Designing a minibinder for a bacterial CHAP domain

The target is a bacterial CHAP domain-containing protein, possibly just one domain of it. Its binding site combines short helical stretches with neighbouring loops, mixing charged and nonpolar side chains.

The target sequence is: MPYDGASAASYADSHAQPDSTGECAKYVRRAIEWGGISLPRTRYAKDYGPILKAAGFRAALGAPRKGDVIVIQPAPGHPAGHMAIYDGAHWISDFKQRHGFYPDPAYRNAQPSYEIYRHD

The starting design is a 68-residue minibinder with a leading loop and three helices: SQENLPPFTEEFRQALVRLVRQAGGSPREQAERFRDAMRAMARSAPPEERAAMARQEEEGVRQLLAAQ

Predicted complex (target, then binder):
């Protein structure tokens, strides 16, 4: 099953909202779907790692590439975890993140574990 | 962030079965990917959901292995 990571990233860029909407998994899932892979909906962003592996994504090593997807485990006050897709410059969730892949100060302070996924 | 399709439901099982089929591989490889995903999700699931998730896992594996 092919995945067009550049198309997925472009979709994420064009649909990113000005500020967080609390809907990171929905936005990233839609972007991946535009890239060619229809992921099942699930309750929490933190649960998408196993689903991405089932779709043929593998853990990525080294520098992120356009179309890569990060799944971040919960931080205090954020039990759902977080999810974003890389566009070559920024990590995009439901908004364009300005300070790396951790989306806000709670995540940046807690630095929960994460995994980056890539589909070639 | 949130989506709303609990992993112990038939709807989730059907969606995940479709996903592993579309990702390719043999029926055995598909069943392994399906099982691995369900088990990984079950490890972080509330205890009260785990029995229902195990039933969906078993059914999904059976469904995938029955394909020719």
């Amino acid at each position: 099953m092919p995945y067009d990571g550049a198309s997925a990233a472009s979709y994420a860029d064009s649909h990113a909202q000005p500020d967080s909407t609390g809907e990171c998994a929905k936005y990233v899932r839609r972007a991946i779907e535009w890239g060619g892979i229809s992921l099942p909906r699930t309750r929490y962003a933190k649960d998408y790692g196993p689903i991405l592996k089932a779709a043929g994504f593998r853990a990525a090593l080294g520098a992120p590439r356009k179309g890569d997807v990060i799944v971040i485990q919960p931080a205090p006050g954020h039990p759902a975890g977080h999810m974003a897709i890389y566009d070559g410059a920024h990590w995009i969730s439901d908004f364009k993140q300005r300070h790396g892949f951790y989306p806000d100060p709670a995540y940046r302070n807690a630095q929960p574990s994460y995994e980056i996924y890539r589909h070639d | 962030s949130q989506e709303n399709l609990p992993p112990f439901t038939e709807e989730f099982r059907q969606a995940l079965v479709r996903l592993v089929r579309q990702a390719g591989g043999s029926p055995r490889e598909q069943a392994e990917r399906f099982r691995d995903a369900m088990r990984a999700m079950a490890r972080s699931a509330p205890p009260e959901e785990r029995a229902a998730m195990a039933r969906q896992e078993e059914e999904g594996v059976r469904q995938l292995l029955a394909a020719q």

All structures and binding changes here are computed, with nothing measured at the bench. Each candidate edits the best binder so far, called the reference, and is compared with it.

How does Ala40→Trp, at a second-helix position resting on target Pro50, compare with the reference? It is predicted to bind about equally well. Tryptophan keeps that contact, reaches target Asp47 and hydrogen-bonds to the backbone of target Lys46, but losses elsewhere may offset these gains.

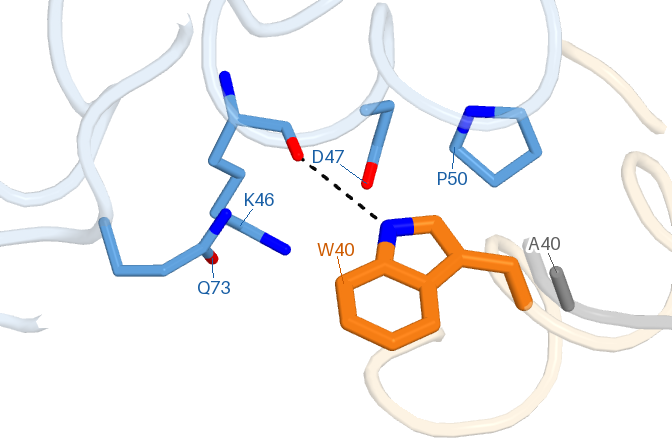
Ala40→Trp, with the old side chain gray, the new one orange, and target Lys46, Asp47, Pro50 and Gln73 blue. In every panel, a dashed line is a polar contact in that particular model; the text follows the consensus of the predictions, so the two can differ.

Does Ala15→Ile, where the first helix meets target Pro40, sacrifice binding strength? No, predicted strength is preserved. Isoleucine finds no lasting partner, suggesting that the alanine's contact is dispensable.

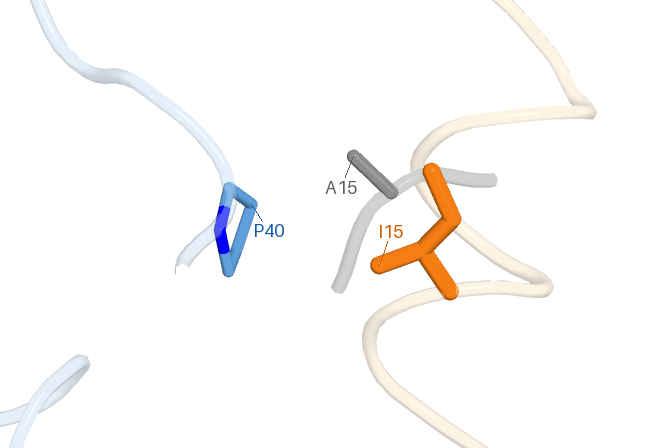
Ala15→Ile beside target Pro40.

Does binding get worse or better with Leu19→Arg? This first-helix leucine nestles against target Leu39, Pro40, Ala54 and Ala55. Far worse, the prediction says. Arginine hydrogen-bonds to the backbone of target Ser38 but loses target Leu39 and Ala54. A long, charged side chain probably fits this nonpolar patch poorly.

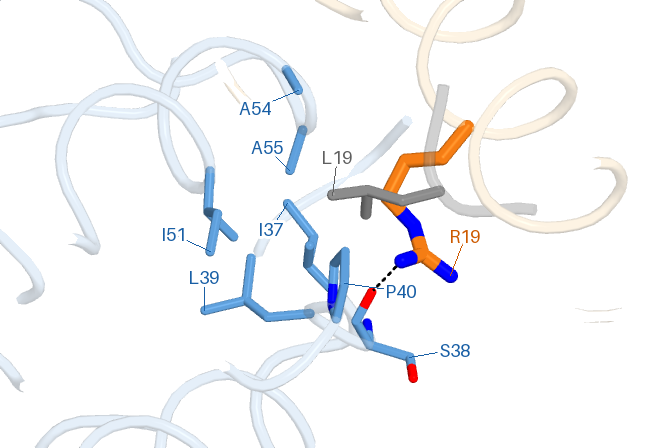
Leu19→Arg among target Ser38, Leu39, Pro40, Ala54 and Ala55.

How does the binder fare with Ala37→Phe, where its second helix lies against target Pro50? It is expected to bind much more weakly. No reliable bound arrangement emerges, perhaps because the ring cannot fit where a methyl group sat.

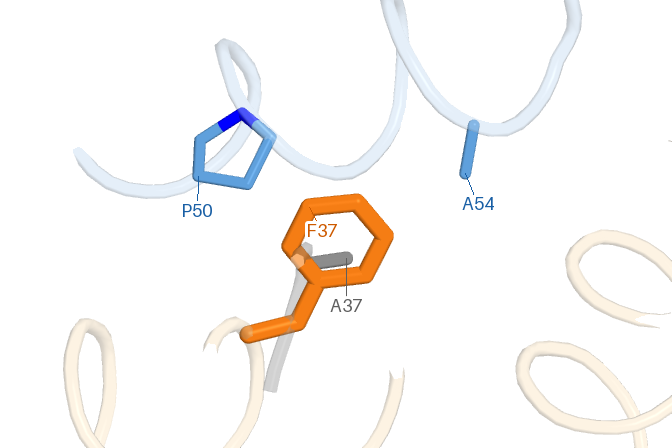
Ala37→Phe near target Pro50 and Ala54.

Does Ser1→Gln cost any strength at the binder's tip, which skims target residues including Gly22, Glu23 and Tyr44? No, modelled binding holds about steady. Glutamine only grazes target Glu23, so the tip seems loosely engaged either way.

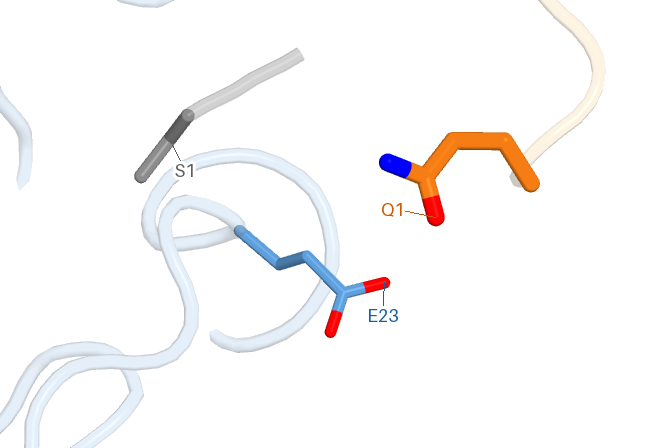
Ser1→Gln near target Glu23, with the old binder laid onto the new pose.

Is binding worse or better with Leu16→Lys, at a first-helix position that just brushes target Pro40 and Ala54? Much worse, by prediction, and the binder cannot be placed with certainty. Such light contacts do not explain the loss, though leucine may help hold the binder's helices together.

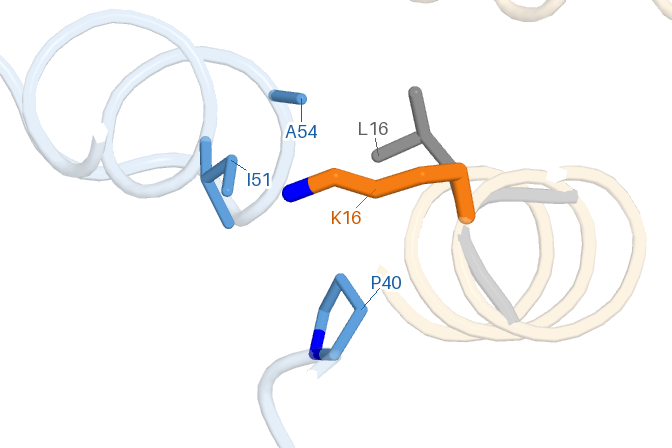
Leu16→Lys laid onto the earlier design's pose, near target Pro40, Ile51 and Ala54.

How does Leu19→Phe compare, replacing the leucine on target Leu39, Pro40, Ala54 and Ala55? Computed binding is far weaker. The ring lies against target Met1, Ser38, Leu39 and Pro40, leaving both alanines. Being nonpolar is apparently not enough, and shape matters too.

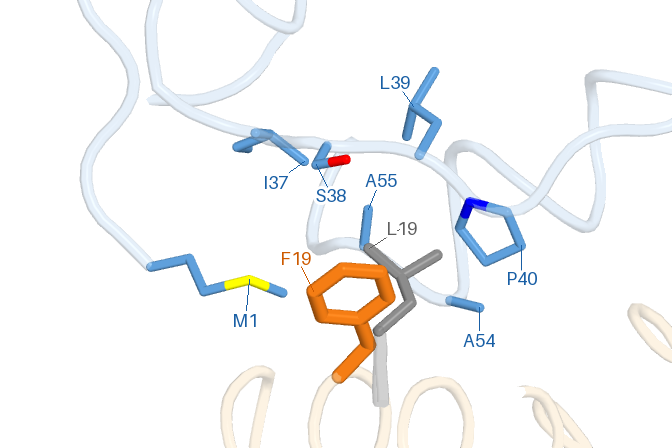
Leu19→Phe among target Met1, Ser38, Leu39, Pro40, Ala54 and Ala55.

Does Gln2→Glu/Ala23→Val sacrifice strength? The loop glutamine lightly touches target Gly22, Thr42 and Arg43, while the first-helix alanine sits on target Ala55. No, predicted strength improves, and this candidate becomes the reference. Glutamate meets target Tyr44 and Ala80 and forms a backbone hydrogen bond with target Gly22, while valine spans target Met1 and Ala55. Either better loop placement or fuller nonpolar packing could be responsible.

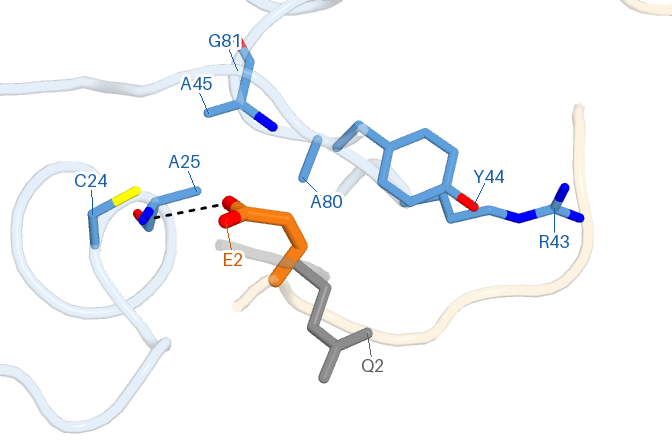
Gln2→Glu near target Arg43, Tyr44 and Ala80.

Does binding weaken or strengthen with Leu19→Tyr, now that the leucine rests on target Pro40 and Ala55? It is predicted to weaken greatly. Tyrosine contacts target Met1, Ile37, Ser38 and Pro40 and hydrogen-bonds to the serine's backbone, but leaves target Ala55. Like arginine and phenylalanine, it may be too large to sit as leucine does.

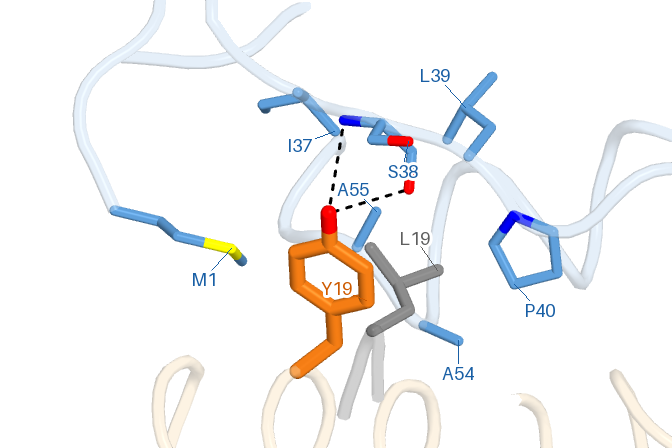
Leu19→Tyr among target Met1, Ile37, Ser38, Pro40 and Ala55.

How does Ser1→Gln/Val20→Tyr compare with the reference? The serine now shares a backbone hydrogen bond with target Gly22, and the first-helix valine grazes target Ala54. Modelled binding is much weaker. Glutamine makes backbone hydrogen bonds with target Ala45 and Gly81, and tyrosine leans on target Ala54, but binder Val23 loses both its partners. Tyrosine's bulk is the likelier cause, since Ser1→Gln alone was tolerated in the starting design.

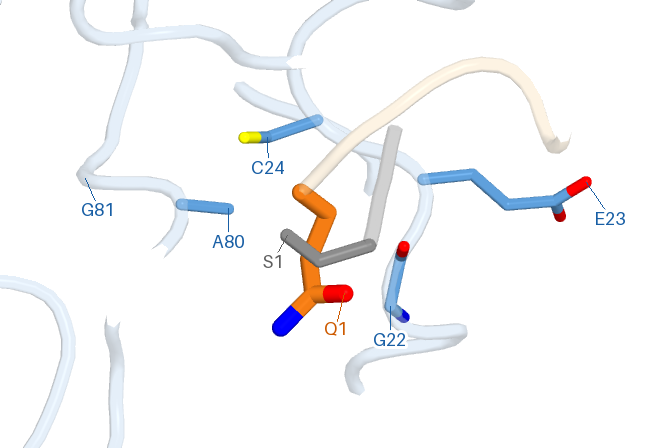
Ser1→Gln near target Gly22, Glu23, Cys24, Ala80 and Gly81.

Does Ala52→Glu, at a third-helix position with no regular target partner, give up any strength? No, expected binding is about the same. Glutamate also stays out of the interface, which probably explains the indifference.

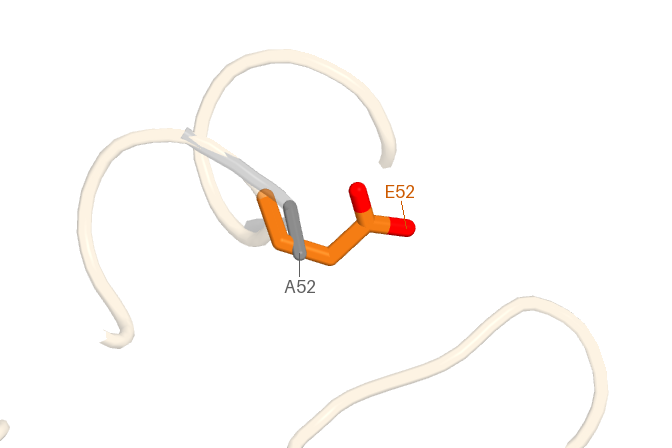
Ala52→Glu, with no target residue close enough to draw.

Is binding worse or better with Glu3→Arg? This loop glutamate touches target Lys26 and Arg41 and forms a salt bridge with target Arg29. Better, according to the prediction, so the edit is carried forward. Arginine hydrogen-bonds to the backbone of target Gly22, while binder Glu2 takes over the salt bridge and the contact with target Arg41. The gain may owe more to this rearrangement than to arginine's own contact.

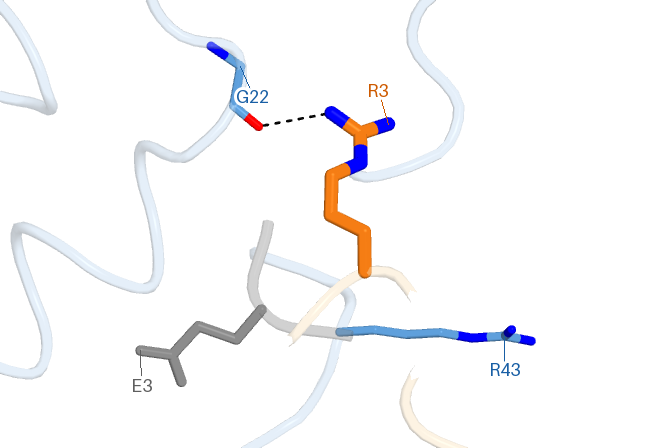
Glu3→Arg near target Gly22 and Arg43, with the old binder laid onto the new pose.

How does Leu5→Gly fare, in place of the loop leucine lying against target Arg41? It is predicted to bind more weakly. Glycine makes a backbone hydrogen bond with target Thr42, but binder Glu2 loses target Lys26, Arg29 and Arg41. A more flexible loop may hold that glutamate in place less well.

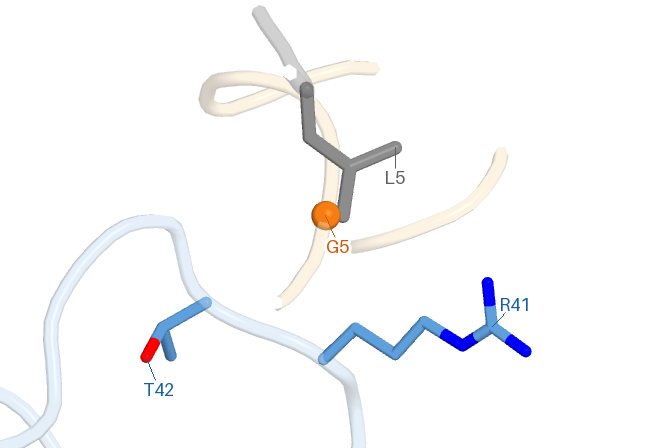
Leu5→Gly beside target Arg41 and Thr42.

Does Phe12→Asp sacrifice strength where the first helix meets target Pro40 and Ile51? No, computed binding improves, giving a new reference. Aspartate has no consistent target contact, but binder Glu2 and Leu5 now engage target Arg43, and binder Ser1 hydrogen-bonds to the backbone of target Gly22. Other contacts disappear, so the cause is unclear and may be indirect.

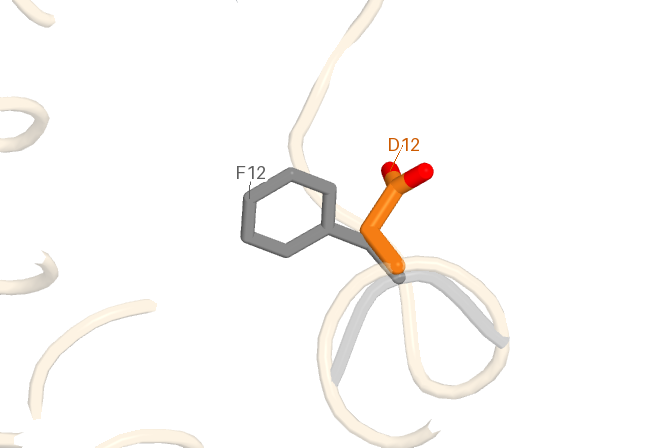
Phe12→Asp, with the old binder laid onto the new pose and no target residue close enough to draw.

Does binding get worse or better with Val20→Trp, now that the valine sits against target Ala54? Far worse is the prediction, and no dependable complex emerges. As suspected with tyrosine, there may be too little room for a large ring.

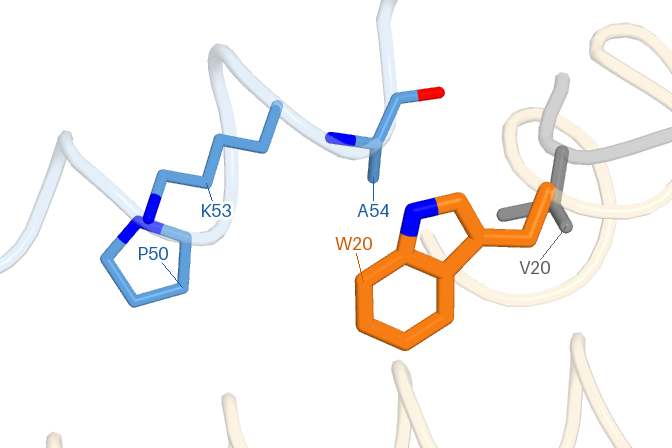
Val20→Trp near target Pro50, Lys53 and Ala54.

How does Val20→Ile/Arg43→Lys compare? The valine touches target Ala54, while the binder's second-helix Arg43 forms a salt bridge with target Asp47, close to the like charge of target Lys46. Predicted binding roughly matches the reference, which stays unchanged. Isoleucine keeps the alanine contact, and lysine touches the aspartate without a salt bridge. Both edits are conservative, which may be why the pair is tolerated.

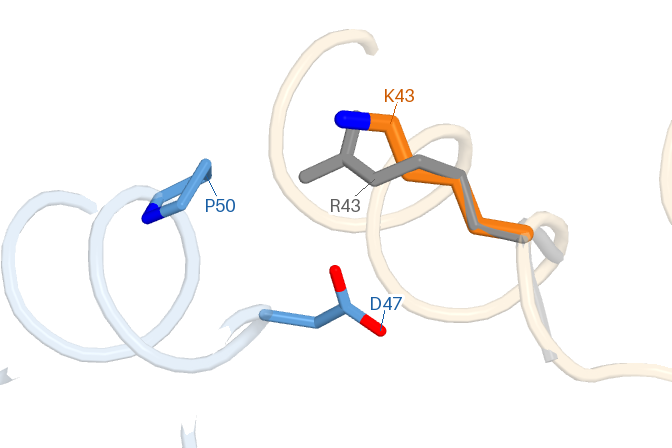
Binder Arg43→Lys beside target Asp47 and Pro50.

Does Arg3→Glu/Arg43→Lys cost strength? Binder Arg3 now only brushes target Gly22 and Glu23, and binder Arg43 pairs with target Asp47. No, modelled strength is about the same, and neither edit is kept. Glutamate finds no stable partner and lysine hardly reaches the aspartate, suggesting that neither arginine is essential in this setting.

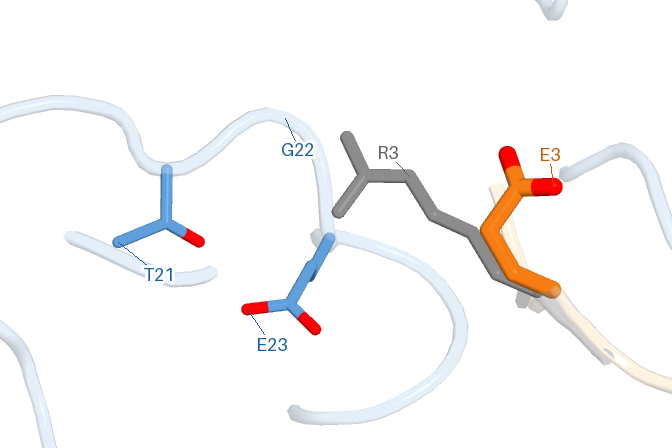
Arg3→Glu near target Thr21, Gly22 and Glu23.

The best design overall carries Gln2→Glu/Glu3→Arg/Phe12→Asp/Ala23→Val. It is predicted to bind far better than the start, with a confidently modelled interface.

Its sequence is: SERNLPPFTEEDRQALVRLVRQVGGSPREQAERFRDAMRAMARSAPPEERAAMARQEEEGVRQLLAAQ

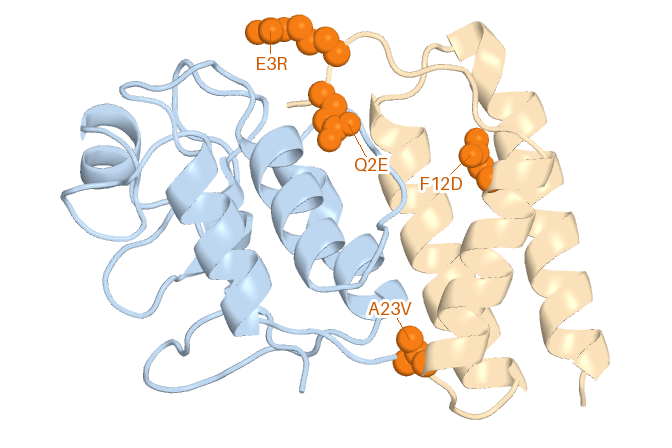
The final complex, with the target pale blue, the binder pale orange and side chains that differ from the start as orange spheres.

For this target, the predictions favor modestly sized nonpolar side chains on the first helix: binder Leu19 against target Met1 and Ala55, valine or isoleucine at position 20 against target Ala54, and binder Val23, tested only in a paired edit, against target Ala55 and Gly56. They prefer leucine to lysine at binder position 16, and aspartate to phenylalanine at position 12.

On the second helix, binder Ala37 and Met41 cover target Ile51, binder Ala40 meets target Pro50, and binder Arg43 pairs with target Asp47, though that salt bridge looks optional. In the leading loop, the favored arrangement places acidic binder Glu2 among target Lys26, Arg29 and Arg41, with binder Leu5 lying along target Arg41 to Arg43.

The predictions argue against glycine at binder position 5, arginine at 19, and aromatic rings at 19, 20 or 37. Around the target's nonpolar patch, they favor a close fit over added bulk.